# Shaping an antibody against a ferric siderophore reductase

The target, an NADPH-dependent ferric siderophore reductase from Betaproteobacteria: MIPTGFDWHLLIGDDTALPAIARRLEELPAGTRAAAVIEVADPSARIEFTTRAELHLVWCYRNETGYRGEPLLQAVREIYLPEDGEGYVWAAGESATMRAVRYHLCTERGVDKSRIRAASYWKQGAVAVHENLDD

The starting antibody Fv: VH: QVQLQQPGADLVRPGVSVKLSCKASGYTSTSSFFNWVKQRPGQGLEWIGMIIPADDFIRLSQKFKDKATLTVDKSSSTAYMQLSSPTSEDSAVYYCARDKGSRRLMAYWGQGTLVTVSA VL: DIVLTQSPASLTVSLGQRATISCRASKSVSSFGTNHLEWYQQKPGQPPKLLIYRASNLESGIPARFSGSGSRTDFTLTINPVEADDVATYYCQQSFETPPTFGGGTKLEIK

Folding the sequences together gives this model.
């Protein structure tokens, strides 16, 4: 369920979040401004999205020796956030990465905690975990 | 009034690494980016990379990944760029530049350092 | 990488006339409805100076005779009227994605 009444949406995730991101993009109303920042293993893992939103799509890729989540966090730190309008942020992926993304957006970029939902879909070195990240 | 101070010139022997400096003043935050830009004589502008003083977050242009090393001294608000193994192709003016809220928007520029690599 | 193509490479105008410089991006530089395209002026021996940011916003301290327009991939810097102080090279730059890239430059000269 996508919250209504927001002028822009930012979706953030890794490969485990792709189905959820795709569904959310399909559900956005026409004319909605959106960006998606997605980390996958390499370009062959990209998919096409069906959306009526004006979408700025950013793919980032894991390198051979890098930690998962580092490319995603790098891209999030660089993404433009509109100065006007009400925004909503949805993020899902690896637990530590999602905590870092939430911290950056809320603490360094000033995103209101009520305007972001970050969920842990999995945790490095653990069997699949799904939880919502709150304070 | 943001100011970026760079030495005006540096004469460099081939193969001897050189470290360029860029001292910032007038800023109130360590979360803006130091950008580095190369300009060869009579040529256009070429982005080298950027660094955030707050956490040493670094991005480098692919072309410069084995040529440039970016560092920052937060206590003096000074950014550094080291050029490894300089050749005549590295002779250029090197600018530092900083954003004012938009990450890749270079609003403030230093005067540039002219690096001349002797043939 | 996003390639920015400026035209013309050089431009000669008379004082008081209009100068128009174009910049075309190899892909859209629009995010959230905002165009991430900057214009800089550079005089010999000086660093670039920001004139216009996000396609159409005049930087503080820049005369109103400079203006920017365009969207997505096609952008224009207009100088009207041209004054003697405007002799310089002009660059566009995209701030949309990393690496930020610059156009090849346009030299403006006065007859």
């Amino acid at each position: 369920m996508i919250p209504t009444g927001f002028d822009w949406h930012l979706l953030i995730g890794d490969d485990t979040a792709l189905p959820a991101i795709a569904r959310r993009l399909e559900e956005l109303p026409a004319g909605t401004r959106a960006a998606a920042v997605i980390e996958v293993a390499d370009p062959s893992a990209r998919i096409e999205f069906t959306t009526r939103a004006e979408l700025h799509l950013v793919w980032c890729y894991r390198n051979e020796t890098g930690y998962r989540g580092e490319p995603l966090l790098q891209a999030v730190r660089e993404i433009y956030l509109p100065e006007d309008g009400e925004g909503y942020v949805w993020a899902a992926g690896e637990s530590a990465t999602m905590r870092a993304v939430r911290y950056h957006l809320c603490t360094e970029r000033g995103v209101d905690k009520s305007r972001i939902r970050a969920a842990s879909y999995w945790k490095q070195g653990a069997v699949a975990v799904h939880e919502n990240l709150d304070d | 009034q943001v100011q970026l101070q760079q030495p005006g010139a540096d004469l460099v022997r081939p193969g001897v690494s050189v470290k360029l400096s860029c001292k910032a003043s007038g800023y109130t935050s360590t979360s803006s980016f130091f950008n580095w830009v190369k300009q060869r004589p009579g040529q256009g502008l070429e982005w080298i990379g950027m660094i955030i003083p707050a956490d040493d977050f670094i991005r480098l242009s692919q072309k410069f990944k084995d040529k440039a090393t970016l560092t920052v001294d937060k206590s003096s608000s000074t950014a550094y760029m080291q050029l490894s193994s300089p050749t005549s192709e590295d002779s250029a003016v090197y600018y530092c530049a900083r954003d004012k809220g938009s990450r890749r928007l270079m609003a403030y520029w230093g005067q540039g350092t002219l690096v001349t690599v002797s043939a | 990488d996003i390639v920015l193509t400026q035209s013309p490479a050089s431009l000669t105008v008379s004082l008081g006339q209009r100068a128009t410089i174009s910049c075309r991006a190899s892909k859209s530089v629009s995010s959230f409805g905002t165009n991430h395209l900057e214009w800089y002026q550079q005089k010999p021996g000086q660093p670039p100076k920001l004139l216009i940011y996000r396609a159409s916003n005049l930087e503080s301290g820049i005369p109103a005779r400079f203006s920017g327009s365009g969207s997505r991939t096609d952008f224009t810097l207009t100088i009207n009227p041209v004054e003697a102080d405007d002799v310089a090279t002009y660059y566009c730059q995209q701030s949309f994605e990393t690496p930020p890239t610059f156009g090849g430059g346009t030299k403006l000269e006065i007859k």

Numbering is sequential along each chain. The heavy chain faces target helices carrying Q74, R77, E78, H104, E108 and R109. The light chain mainly faces target strands around W8, R33 and H56, and a loop carrying Y80, P82 and E83. Every structure and binding outcome here comes from computation, not experiment.

## Heavy-chain D55Q, F57H, R104Y; light-chain R54Y

What follows from replacing three charges and a phenylalanine?

Result: The variant is predicted to be damaging. It has no reliable pose, perhaps because salt bridges to target R77, E78 and E83 are removed together. The starting antibody remains the working design.

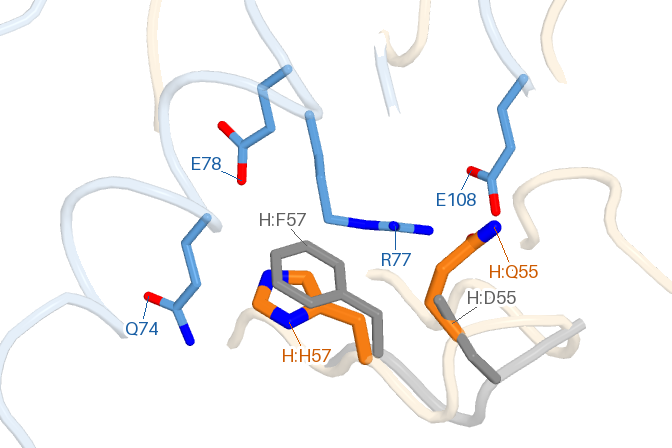
Heavy-chain D55Q and F57H overlaid on the earlier pose, with old side chains gray, new ones orange, and target Q74, R77, E78 and E108 blue. Dashes in these pictures mark polar contacts in a single prediction; the discussion ignores those that don't recur across predictions.

## Heavy-chain D55Y; light-chain S30R

How do a CDR-H2 tyrosine and a CDR-L1 arginine fare?

Result: The pair is predicted to be highly advantageous. Heavy-chain Y55 trades a salt bridge with target R77 for packing against R77 and E108 and hydrogen bonds to H104 and E108. Light-chain R30 forms a salt bridge with target E54, which serine only grazes. Longer reach may help at either position, and both substitutions are kept.

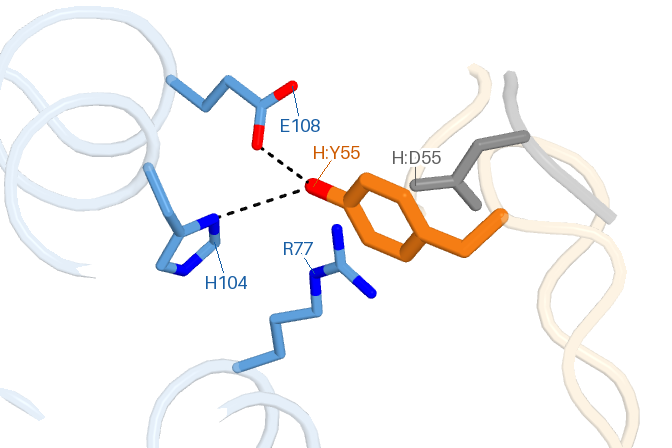
Heavy-chain D55Y with target R77, H104 and E108.

## Heavy-chain R59S; light-chain R30G, R54L, T98L

What if three arginines and a CDR-L3 threonine go?

Result: This is predicted to be severely damaging. The antibody cannot be placed with confidence. The arginines pair with target E78, E54 and E83 respectively, suggesting that matching these acids matters.

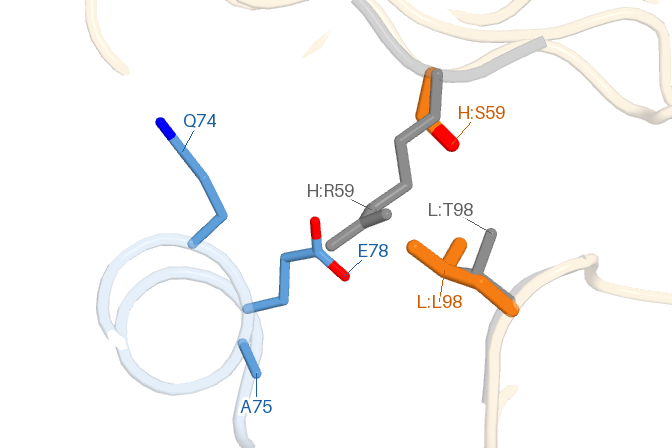
Heavy-chain R59S and light-chain T98L on the earlier pose, near target Q74, A75 and E78.

## Heavy-chain S31N, R104H

What comes of asparagine in CDR-H1 and histidine in CDR-H3?

Result: Together they are predicted to be damaging. Asparagine merely brushes target E108, while the shorter, mostly neutral histidine loses arginine's salt bridge to target E78, a plausible cost.

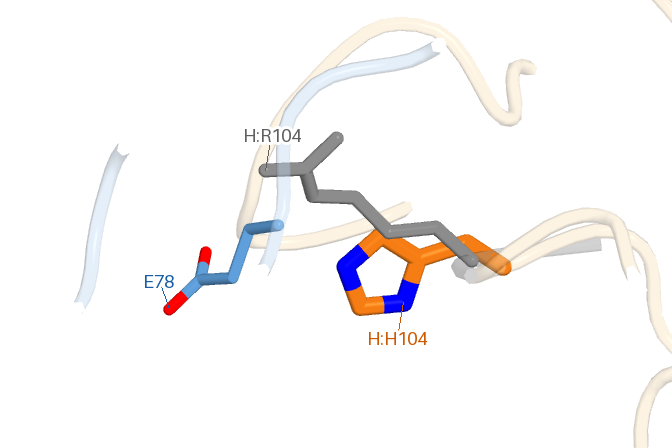
Heavy-chain R104H with target E78.

## Heavy-chain F33A; light-chain F32V, R54H, T98Y

Suppose two phenylalanines shrink while histidine and tyrosine enter elsewhere?

Result: The set is predicted to be severely damaging, with no dependable pose. Light-chain F32 lies against target W8, L10, R33, A34, A35 and P82, a patch valine may be too small to cover, though four substitutions blur the cause.

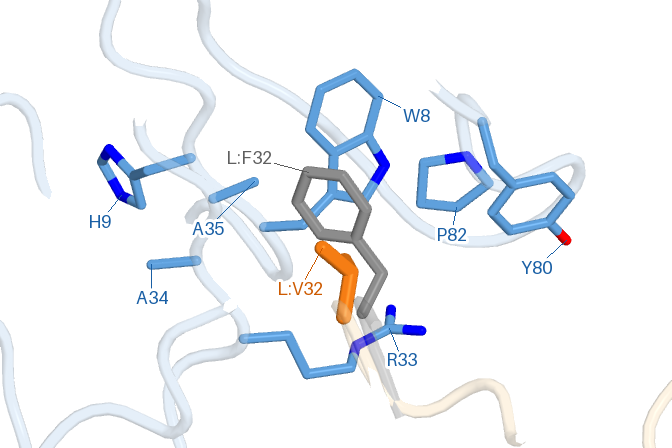
Light-chain F32V on the earlier pose, near target W8, R33, A35 and P82.

## Heavy-chain F33S, R103K

Where do serine in CDR-H1 and lysine in CDR-H3 lead?

Result: The variant is predicted to be advantageous and becomes the working design. Both positions stop packing against target E78, and lysine drops a hydrogen bond to the R77 backbone. Heavy-chain Y55 now bonds to that backbone and packs against target H104, but loses its E108 hydrogen bond. These exchanges do not clearly explain the gain.

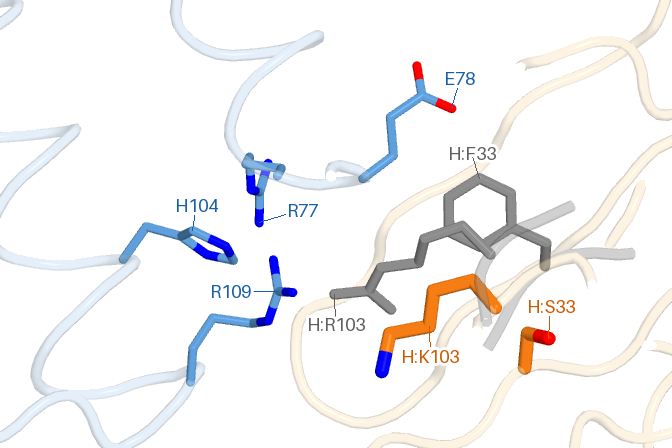
Heavy-chain R103K and F33S with target R77, E78, H104 and R109.

## Light-chain F32Y, G33N

What happens when two CDR-L1 neighbours grow?

Result: The change is predicted to be severely damaging, and the pose is uncertain. The added hydroxyl may suit the largely nonpolar patch around target W8 poorly, or the loop may need glycine's flexibility.

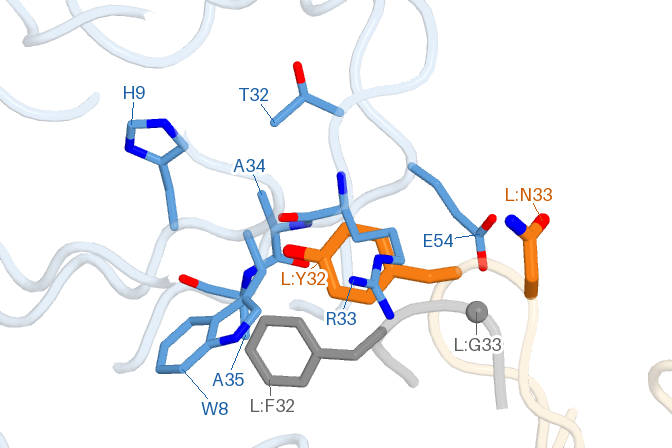
Light-chain F32Y and G33N on the earlier pose, near target W8, R33 and E54.

## Heavy-chain R104H; light-chain R30K

How do histidine and lysine compare with two arginines?

Result: They are predicted to be severely damaging. Lysine preserves the salt bridge to target E54, whereas histidine loses both a salt bridge and a backbone hydrogen bond to target E78, making it the likelier cause.

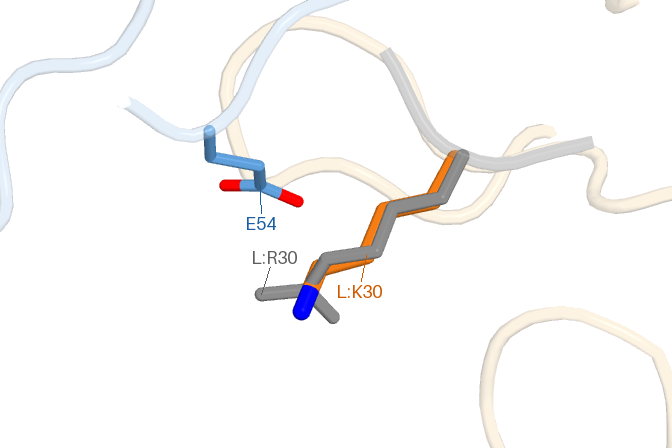
Light-chain R30K with target E54.

## Light-chain G33I, R54G

What if CDR-L1 loses a glycine and CDR-L2 gains one?

Result: The exchange is predicted to be severely damaging. No trustworthy pose emerges. Isoleucine may crowd target R33 and E54, and glycine cannot replace arginine's salt bridge with target E83.

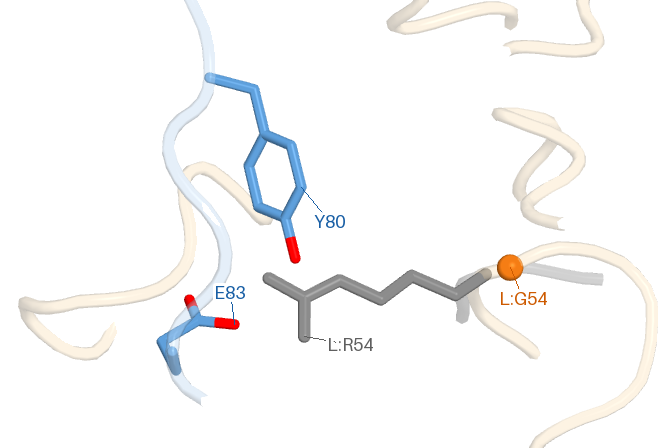
Light-chain R54G on the earlier pose, near target Y80 and E83.

## Heavy-chain S102V; light-chain F32W

What does extra hydrophobic bulk do in CDR-H3 and CDR-L1?

Result: It is predicted to be severely damaging, leaving the placement unresolved. Tryptophan may overfill the site around target W8, although valine also replaces a serine bordering target Y80.

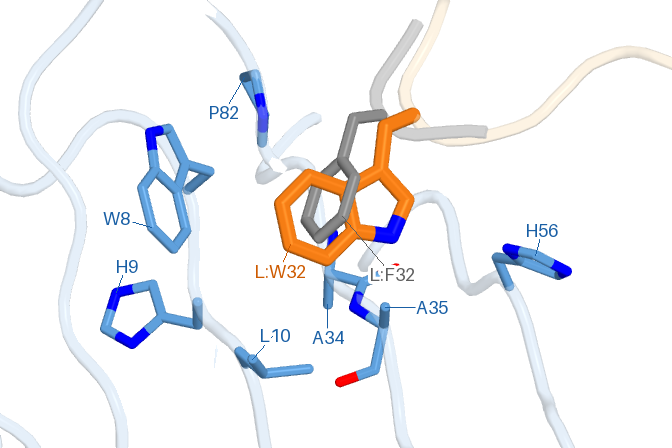
Light-chain F32W with target W8, L10, A35 and P82.

## Heavy-chain F57Y, R104H; light-chain H36L, F96L

How do a tyrosine, a histidine and two leucines combine?

Result: The combination is predicted to be advantageous, and all four join the working design. In CDR-H2, heavy-chain Y57 adds a hydrogen bond to target E78, possibly offsetting the bonds lost with heavy-chain R104. The leucines, in CDR-L1 and CDR-L3, maintain packing against target Y80 and H56 respectively. No single substitution can take the credit.

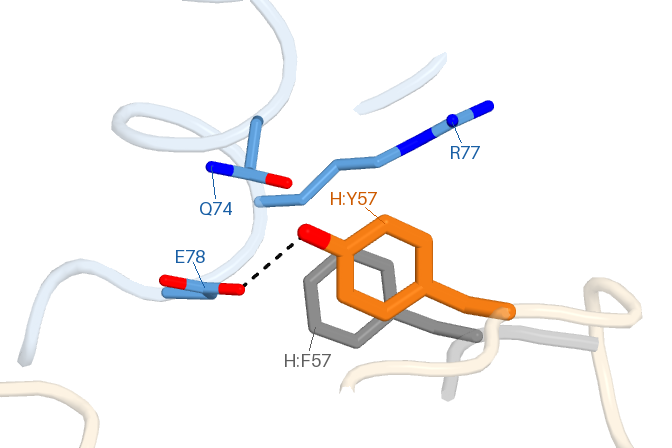
Heavy-chain F57Y with target Q74, R77 and E78.

## Heavy-chain I58S; light-chain P100Y

What about serine in CDR-H2 and tyrosine in CDR-L3?

Result: The pair is predicted to be tolerated, with essentially no change. Neither position holds a steady target contact before or after, which probably explains why. The working design stays as it is.

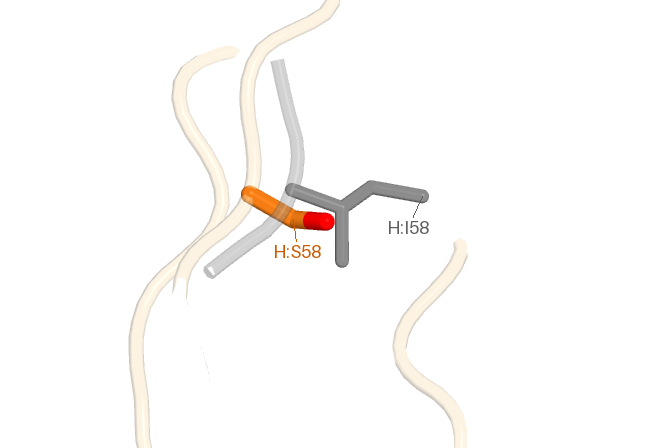
Heavy-chain I58S, with no target residue close enough to draw.

## Heavy-chain Y55N, Y57N, R59S, G101A

Suppose three CDR-H2 side chains shorten and CDR-H3 gains a methyl group?

Result: This is predicted to be damaging. Heavy-chain N57 and S59 hydrogen-bond to target Q74, and the serine also to E78. That apparently cannot repay the lost packing along the target helices and the E78 salt bridge. Alanine, like glycine, only skims target E83.

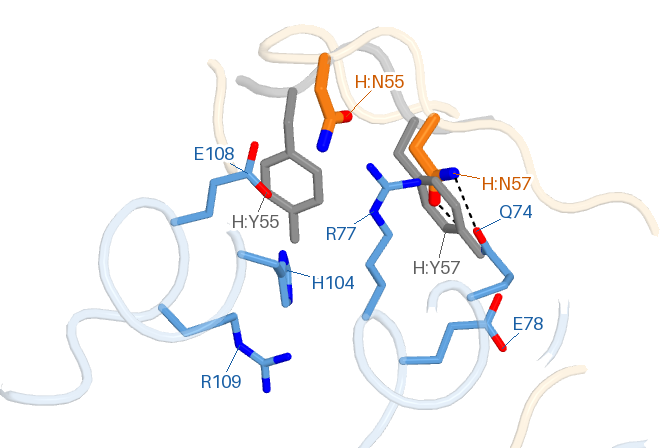
Heavy-chain Y57N and Y55N with target Q74, R77, E78, H104 and E108.

## Heavy-chain Y55Q, K103Q; light-chain L36D, L96Q

How does the site respond to three glutamines and an aspartate?

Result: The variant is predicted to be severely damaging. Heavy-chain Q55 loses packing against target H104, and light-chain D36 leaves target Y80. Light-chain Q96 still meets target H56. Removing lysine's charge near target R109 seems insufficient compensation for the lost packing.

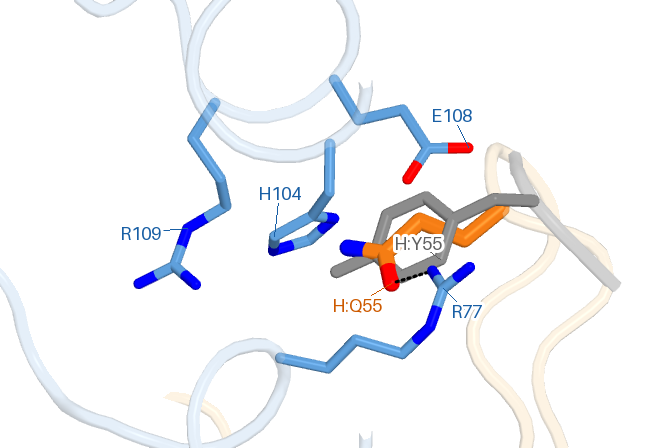
Heavy-chain Y55Q with target R77, H104, E108 and R109.

## Heavy-chain S102N; light-chain F32Y

What do a CDR-H3 amide and a CDR-L1 hydroxyl bring?

Result: They are predicted to be damaging. Asparagine keeps serine's packing against target Y80. Tyrosine retains most of phenylalanine's contacts but loses target L10 and the backbone hydrogen bond to R33, suggesting a shifted fit.

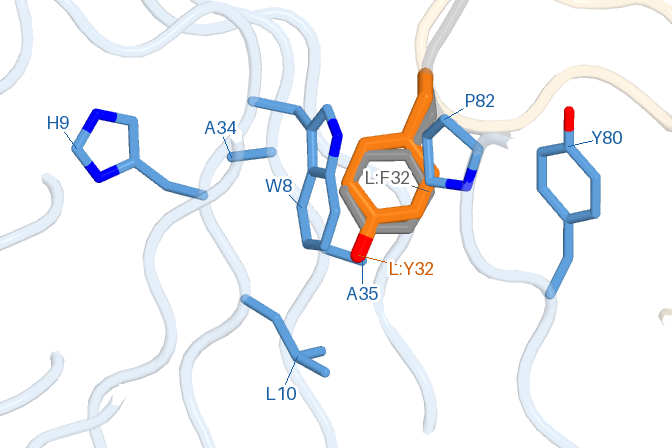
Light-chain F32Y with target W8, L10, Y80 and P82.

## Light-chain F32N, L36M

What if CDR-L1 takes asparagine and methionine?

Result: This pair is predicted to be severely damaging and yields no convincing pose. Small, polar asparagine probably cannot reproduce the ring's broad packing, while methionine's effect beside target Y80 is unknown.

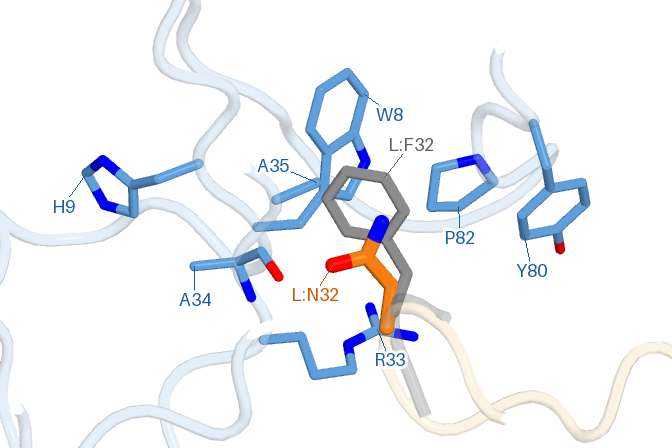
Light-chain F32N on the earlier pose, near target W8, R33, Y80 and P82.

## Heavy-chain Y55L, Y57S, G101E; light-chain G33D

What happens when two tyrosines shrink and two glycines become acids?

Result: The set is predicted to be damaging. Heavy-chain L55 packs against target R77 instead of H104 and E108, and heavy-chain S57 loses target R77 and E78. Light-chain D33 gains a salt bridge with target R33, but the new acids lie near target E83 and E54, where repulsion is likely.

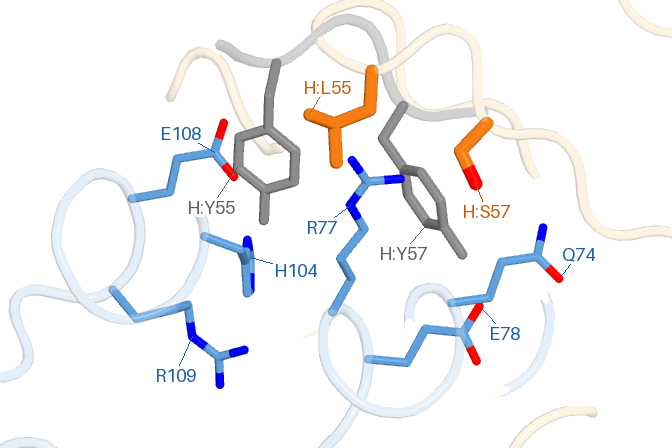
Heavy-chain Y55L and Y57S with target R77, E78, H104 and E108.

## What this target wants from a binder

The best design carries heavy-chain F33S, D55Y, F57Y, R103K and R104H with light-chain S30R, H36L and F96L. Its modelled interface is confident, and it is predicted to bind far better than the start.

Its sequence: VH: QVQLQQPGADLVRPGVSVKLSCKASGYTSTSSSFNWVKQRPGQGLEWIGMIIPAYDYIRLSQKFKDKATLTVDKSSSTAYMQLSSPTSEDSAVYYCARDKGSKHLMAYWGQGTLVTVSA VL: DIVLTQSPASLTVSLGQRATISCRASKSVRSFGTNLLEWYQQKPGQPPKLLIYRASNLESGIPARFSGSGSRTDFTLTINPVEADDVATYYCQQSLETPPTFGGGTKLEIK

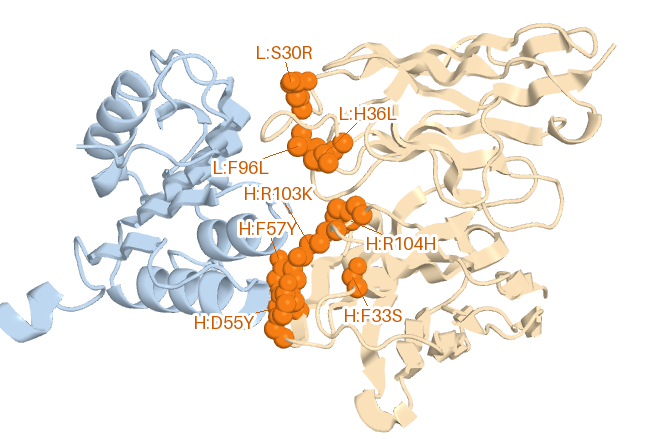
The final complex, with the target pale blue, the antibody pale orange and substituted side chains as orange spheres.

Because substitutions always come in groups, preferences at single positions are inferences. The predictions favor phenylalanine at light-chain 32, against the patch around target W8, and arginines at light-chain 30, light-chain 54 and heavy-chain 59, paired with target E54, E83 and E78. They also favor tyrosines at heavy-chain 55 and 57 along the helices, and accept leucines at light-chain 36 and 96 against target Y80 and H56.

They disfavor resizing light-chain F32 or making it polar, replacing light-chain G33, trading packed side chains for small polar ones, and placing acids beside target glutamates. Losing heavy-chain R104 appears affordable only in the combination where heavy-chain Y57 gives target E78 another partner.